The target is large ribosomal subunit protein uL13 from Mycobacterium tuberculosis.

Target sequence: MPTYAPKAGDTTRSWYVIDATDVVLGRLAVAAANLLRGKHKPTFAPNVDGGDFVIVINADKVAISGDKLQHKMVYRHSGYPGGLHKRTIGELMQRHPDRVVEKAILGMLPKNRLSRQIQRKLRVYAGPEHPHSAQQPVPYELKQVAQ

Starting binder: GLEFFLKKAEKFIKKGNIKGLSELFAEELEDDFSYDIIEYFSDKLAKYADYFSEDDVYDFFALIAVLSDDLDKEKNEVFQKKLLEKIKERKEKQ

Predicted starting complex, target first:
Amino acid sequence: MPTYAPKAGDTTRSWYVIDATDVVLGRLAVAAANLLRGKHKPTFAPNVDGGDFVIVINADKVAISGDKLQHKMVYRHSGYPGGLHKRTIGELMQRHPDRVVEKAILGMLPKNRLSRQIQRKLRVYAGPEHPHSAQQPVPYELKQVAQ
Amino acid sequence: GLEFFLKKAEKFIKKGNIKGLSELFAEELEDDFSYDIIEYFSDKLAKYADYFSEDDVYDFFALIAVLSDDLDKEKNEVFQKKLLEKIKERKEKQ
Repeated sequence: MPTYAPKAGDTTRSWYVIDATDVVLGRLAVAAANLLRGKHKPTFAPNVDGGDFVIVINADKVAISGDKLQHKMVYRHSGYPGGLHKRTIGELMQRHPDRVVEKAILGMLPKNRLSRQIQRKLRVYAGPEHPHSAQQPVPYELKQVAQ
Repeated sequence: GLEFFLKKAEKFIKKGNIKGLSELFAEELEDDFSYDIIEYFSDKLAKYADYFSEDDVYDFFALIAVLSDDLDKEKNEVFQKKLLEKIKERKEKQ
């Protein structure tokens, strides 16, 4: 096996694509944040921004634990909040599922100047398509564990 | 006070309403909070371990992050780790 990566560009930063379909939002957010930070790499260059680019697709189909009926749009039965703000999680998921997933992922990043650089490597899409095929993103599989 | 707040939290937990629970805590955690409050809430919420999966805890904190712009992310991470730890301890004793 060659000691260098398949391509020189890939040795510095990789591109991953995560399909959010039926993945629990919180697990998706932690996994994506770890990829963005480079925590999946034991020795990935602490001297450089060591994280990778992360594409998330199908954000509109992300799962929130304990409520499979959300895929059937039956929000009133389980998600009735106190309603102090004008928006609930259910309303945000209906209108901007990509922003919900994006904010969940960014919320897992430490608050420092590196996080601004890191967040530019995140691309979230509500539907199944993304415009980054030229980057040859590698699928990143997340375990679906309903416990 | 906190007793009334915890009664509201209990209702959401027992119904499996993680969205409501996160919305409730996002309001409470908007302001500065101490590590003592993290320990207090971790202890109180862990008593409901039979109603919480790990996925529920992951979603609870992810949704708080969605709802709050001024969240102290370091303290929130400590809270998440502590709650997961205490839930595991209680389930292992069962």

All structures here are computed, and all outcomes are judged from their modelled interfaces rather than measured.

## Mutant 1

What does p.Lys15Glu + p.Lys19Phe do to the starting binder?

Prediction: Binding is about the same, so the starting design remains the incumbent. Binder Phe19 keeps the lysine's contacts with target Ile64 and Ile89 and trades Gln70 for Val74. Binder Glu15 newly reaches target Met73, but losses elsewhere, including a hydrogen bond from binder Glu23, may offset the gains.

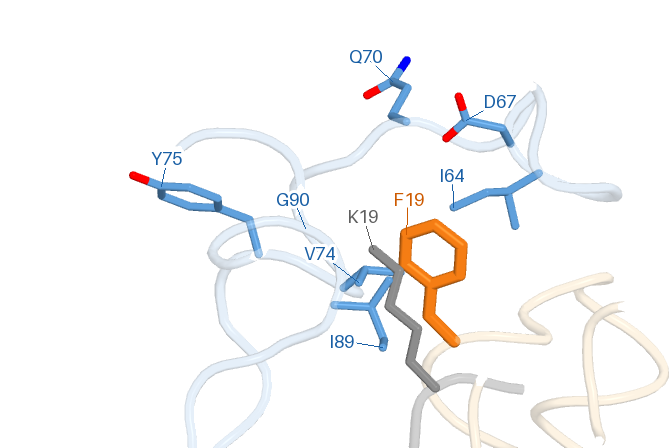
The p.Lys19Phe swap, old side chain gray and new orange, with target Ile64, Gln70, Val74 and Ile89 in blue. These views use one predicted model apiece and draw its polar contacts as dashes; the text counts only contacts that most of the models share.

## Mutant 2

How does p.Lys14Glu + p.Glu23Ser + p.Tyr58Trp + p.Val66Phe fare?

Prediction: Binding is far weaker, with no reliable placement of the binder. In the incumbent, Tyr58 lies against target Gly26, Arg27 and Val30, and binder Val66 against target Val100, Lys103 and Ala104. Larger rings may not fit there, though no swap is tested alone.

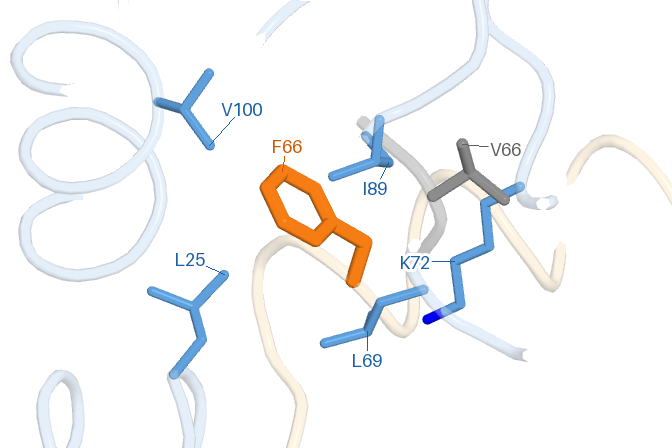
The p.Val66Phe swap near target Leu25, Ile89 and Val100, with the old binder overlaid on the new pose.

## Mutant 3

What follows from p.Asp55Val + p.Ala65Asp + p.Leu67Tyr + p.Ser68Tyr?

Prediction: The mutant is expected to bind much more weakly, and its position is uncertain. Valine cannot keep binder Asp55's salt bridge to target Arg27. Binder Asp65 also puts a charge where alanine grazes target Lys103 and Gly107, and either change could contribute.

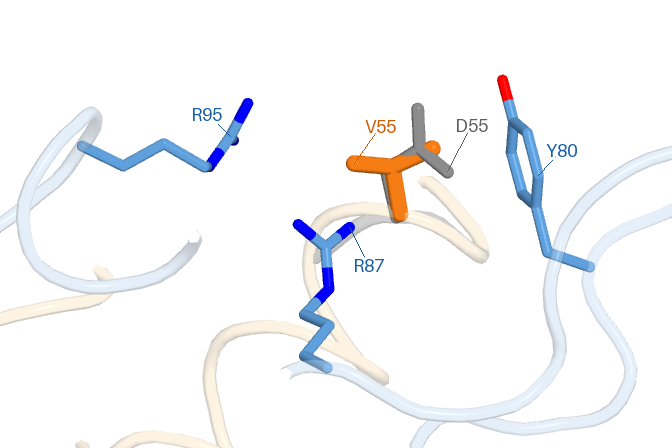
The p.Asp55Val swap with target Tyr80, Arg87 and Arg95, the old binder superposed on the new pose.

## Mutant 4

And p.Ile18Leu + p.Ala46Ser?

Prediction: Modelled binding is far weaker, and no dependable complex emerges. Binder Ile18 only brushes target Ser65, and binder Ala46 has no lasting target contact, so the contacts do not explain this result.

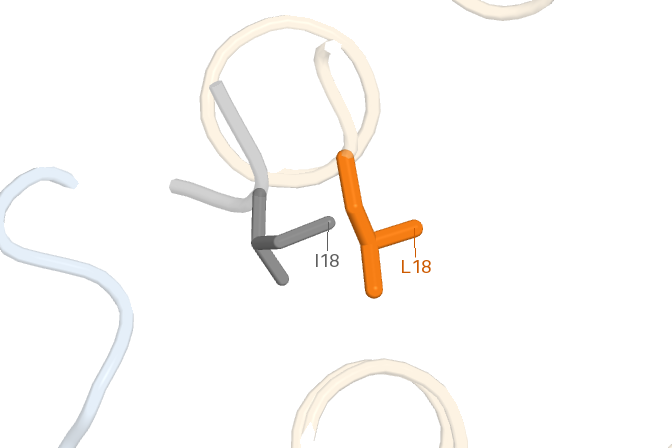
The p.Ile18Leu swap, with the old binder overlaid on the new pose.

## Mutant 5

What happens with p.Leu63Arg + p.Lys73Leu?

Prediction: Binding weakens greatly, leaving the docking uncertain. Binder Leu63 sits among target Leu25, Ile64 and Ile89, a greasy patch that probably suits charged arginine poorly. Binder Leu73 also lacks the amino group with which lysine can hydrogen-bond to the backbone of target Leu106.

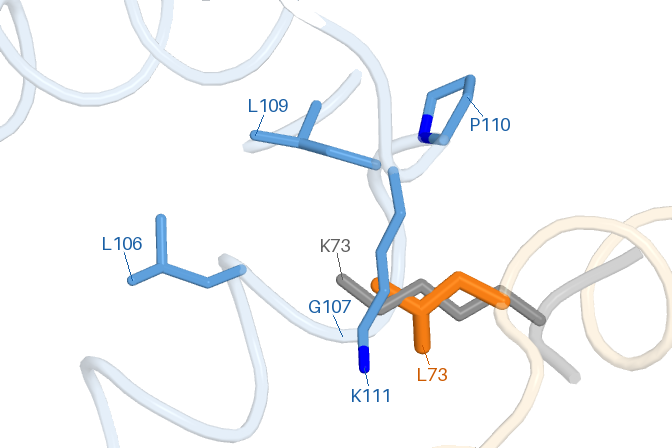
The p.Lys73Leu swap beside target Leu106, Gly107 and Pro110.

## Mutant 6

How does p.Val66Ile + p.Lys73Phe compare?

Prediction: Binding is stronger, and this mutant becomes the incumbent. In binder helix 4, Ile66 keeps valine's contacts with target Val100, Lys103 and Ala104. In helix 5, Phe73 gives up lysine's hydrogen bond and rests against target Met108, Leu109 and Pro110. Covering that nonpolar stretch plausibly helps, although the swaps cannot be credited separately.

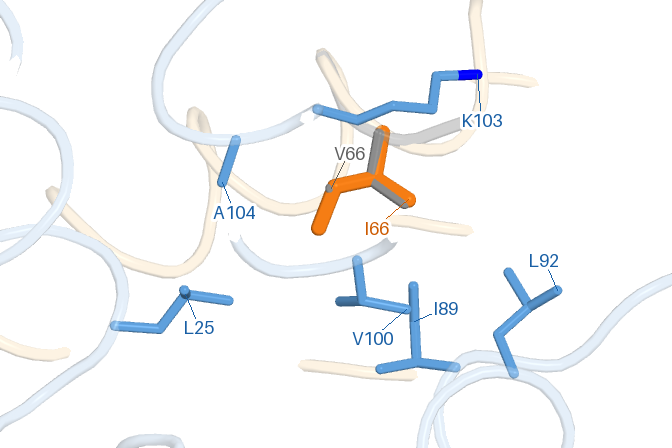
The p.Val66Ile swap among target Val100, Lys103 and Ala104.

## Mutant 7

What does p.Phe61Met + p.Asn76Phe do to this incumbent?

Prediction: Computed binding is weaker. Binder Phe76 gains a contact with target Met108, while binder position 61 loses its light touch on that residue. The Phe61 ring may support the binder's own fold, but that is an inference.

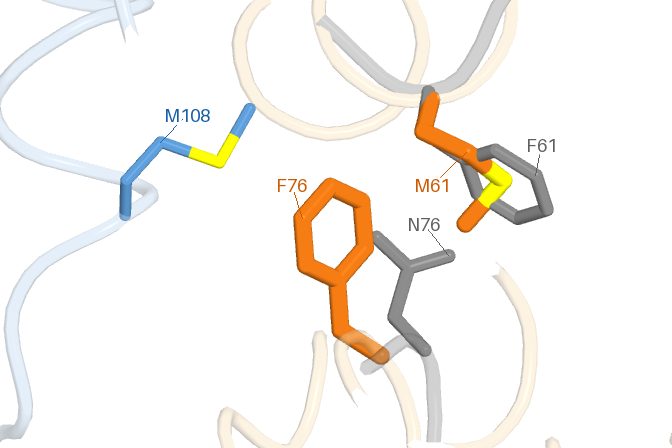
The p.Phe61Met + p.Asn76Phe swaps with target Met108.

## Mutant 8

What about p.Asn76Phe + p.Ile87Val?

Prediction: Binding is essentially unchanged, and the incumbent stays. Neither position holds a steady target contact before or after. Elsewhere, binder Phe73 trades target Leu109 and Pro110 for Gly107, and binder Leu63 regains target Ile64.

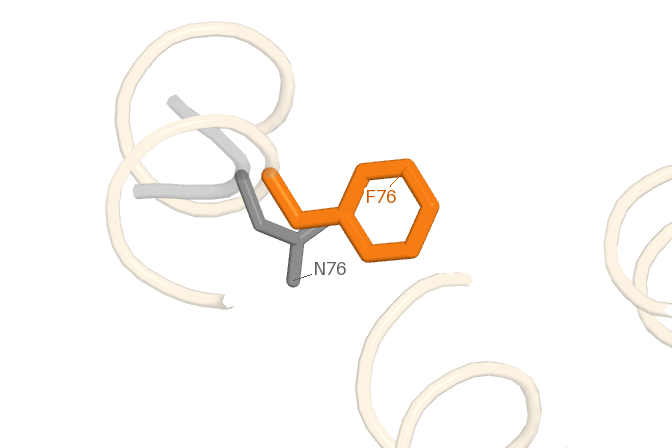
The p.Asn76Phe swap, with no target residue near enough to draw.

## Mutant 9

Where does p.Lys19Phe + p.Asn76Phe lead?

Prediction: Stronger modelled binding makes this the new incumbent. Binder position 19 loses its salt bridge to target Asp67 and its contact with Ile89, but keeps Ile64 and adds Leu69. Binder Phe76 meets target Met108. Both rings find hydrophobic partners, yet each appears earlier in mutants that bring no gain, so any benefit seems to depend on context.

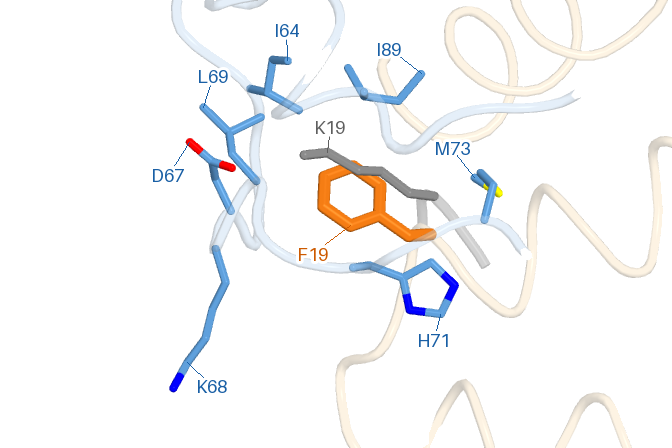
The p.Lys19Phe swap near target Ile64, Asp67, Leu69 and Ile89.

## Mutant 10

What comes of p.Glu23Ser + p.Leu71Phe + p.Phe76Leu + p.Glu77Ser?

Prediction: Binding is much weaker. Binder Ser77 loses glutamate's salt bridges to target Arg37 and Lys39, and binder Leu76 only skims target Met108. Binder Ser23 gains a hydrogen bond to the backbone of target Arg76, apparently too little to compensate.

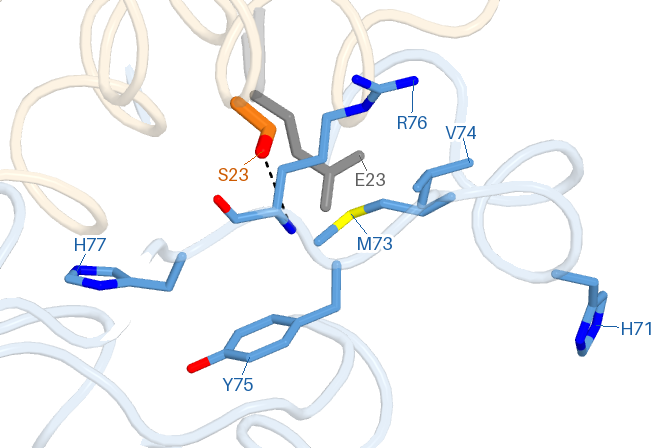
The p.Glu23Ser swap beside target Tyr75, Arg76 and His77.

## Mutant 11

How does the binder respond to p.Glu27Gln + p.Leu67Phe + p.Phe73Asp + p.Glu77Asp?

Prediction: Far weaker binding is expected, with no trustworthy arrangement of the chains. Binder Asp73 replaces a ring that covers target Arg37, Met108, Leu109 and Pro110. Binder Asp77 keeps its charge but may be too short for glutamate's salt bridges.

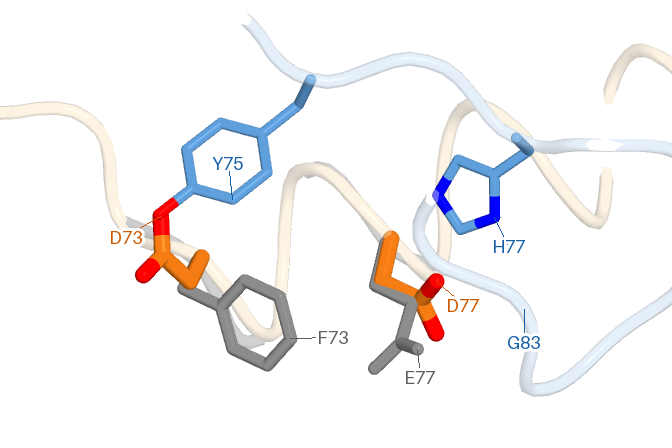
The p.Phe73Asp + p.Glu77Asp swaps with target Tyr75, His77 and Gly83, the old binder overlaid on the new pose.

## Mutant 12

And p.Lys44Tyr + p.Phe61Ile + p.Phe73Lys + p.Glu77Asp?

Prediction: Binding is again far weaker, and the pose is unresolved. Restoring binder Lys73 removes the ring, while binder position 77 is shortened once more. The starting design docks with Lys73, so that residue alone is unlikely to explain the uncertain pose.

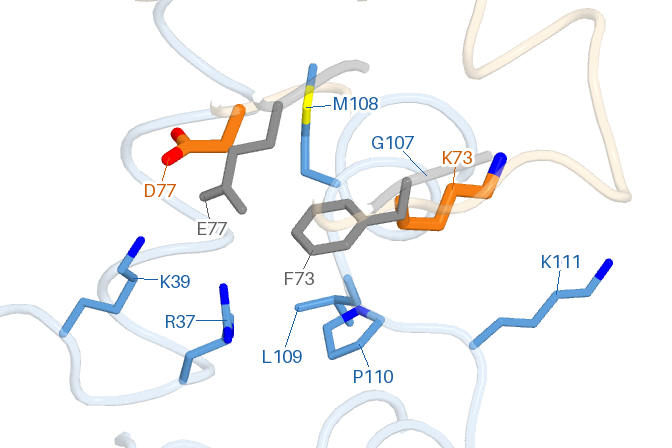
The p.Phe73Lys + p.Glu77Asp swaps near target Arg37, Lys39, Met108 and Pro110.

## Mutant 13

What is the effect of p.Glu23Arg + p.Leu63Met + p.Ala65Tyr + p.Phe73Ser?

Prediction: Computed binding weakens sharply, and the binder shifts. Its Ser73 touches target Met108 and hydrogen-bonds to the Leu109 backbone, but loses Arg37 and Pro110. Binder Tyr65 reaches target Met108 as binder Phe76 leaves it, and binder Asp59 loses target Leu25 and Ile64. The new contacts seem poor substitutes for the old.

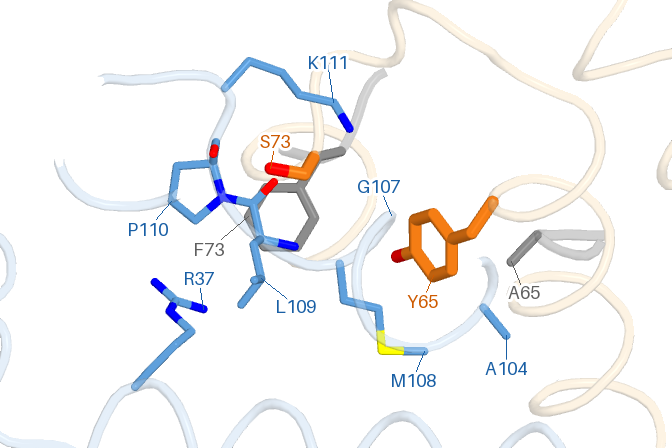
The p.Ala65Tyr + p.Phe73Ser swaps with target Gly107, Met108 and Leu109.

## Mutant 14

How does p.Ala62Met + p.Phe73Val turn out?

Prediction: The mutant is expected to bind more weakly. Binder Met62 extends from target Leu25 to Gly26 and Ala104, but binder Val73 retains only target Pro110. The pose moves, and binder Asp59 again loses target Leu25 and Ile64. Added bulk at 62 or lost surface at 73 could be responsible.

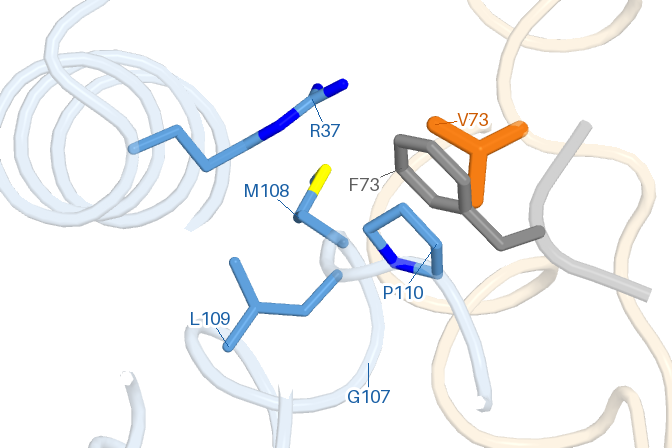
The p.Phe73Val swap beside target Arg37, Met108, Leu109 and Pro110.

## Mutant 15

What results from p.Asn17Asp + p.Glu30Lys + p.Phe52Met + p.Lys82Leu?

Prediction: Binding is stronger, and all four swaps pass into the incumbent. None of these positions steadily touches the target before or after. Binder Leu67 gains target His85 while binder Leu63 loses target Ile89, an exchange that does not clearly explain the gain.

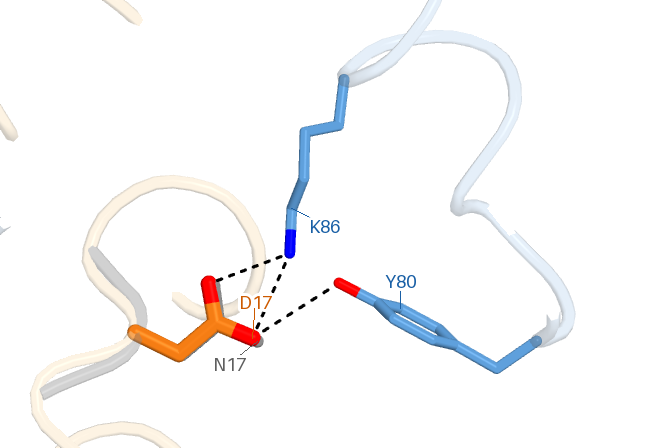
The p.Asn17Asp swap with target Tyr80 and Lys86, the old binder superposed on the new pose.

## Mutant 16

What does p.Asp55Glu + p.Tyr58Lys + p.Asp59Glu + p.Glu77Asp do?

Prediction: Modelled binding is far weaker, and the binder cannot be placed with confidence. The incumbent's Asp59 hydrogen-bonds to the backbone of target Leu25, Gly26 and Ser65, a geometry that longer glutamate may not match. Binder Lys58 also replaces a ring beside target Arg27 with a potentially repulsive charge.

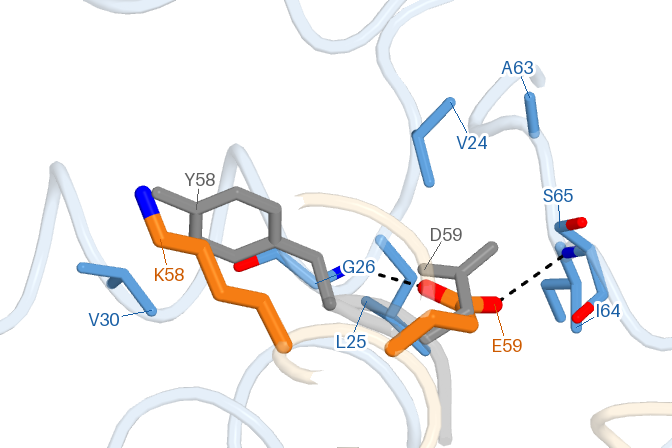
The p.Tyr58Lys + p.Asp59Glu swaps near target Leu25, Gly26, Val30 and Ser65.

## What the target wants

Mutant 15 is the best design, with far stronger predicted binding than the start. It carries its own swaps and those of mutants 6 and 9.

Final binder: GLEFFLKKAEKFIKKGDIFGLSELFAEELKDDFSYDIIEYFSDKLAKYADYMSEDDVYDFFALIAILSDDLDFEKFEVFQKLLLEKIKERKEKQ

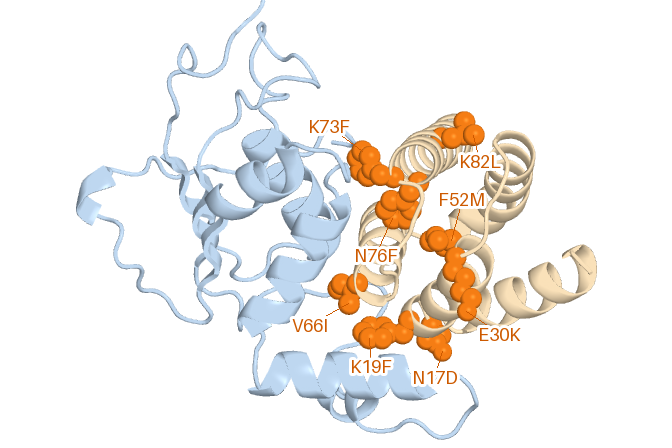
The final complex, target pale blue and binder pale orange, with side chains changed from the start as orange spheres.

The predictions favor a binder helix 4 that begins acidic and turns hydrophobic. Its Glu54 and Asp55 pair with target Arg27, against which binder Tyr58 lies. Binder Asp56 hydrogen-bonds to target Ser65, and binder Asp59 to the target backbone. Small binder residues Ala62 and Ala65 meet target Leu25 and Gly107, while the binder's aliphatic Ile66 and Leu67 share target Ile89. Just beyond, binder Asp69 pairs with target Lys103.

Around this helix, they favor aromatic rings: binder Phe19 against target Ile64, Lys86 and Ile89, and binder Phe73 and Phe76 around target Met108. Binder Glu77 supplies a long acidic side chain for target Arg37 and Lys39.

They disfavor replacing binder Phe73, shortening Glu77, enlarging Ala62 or Ala65, placing a charge at 63, or disturbing Asp55, Tyr58 and Asp59. Each warning comes from combined swaps, so the share of any single position remains uncertain.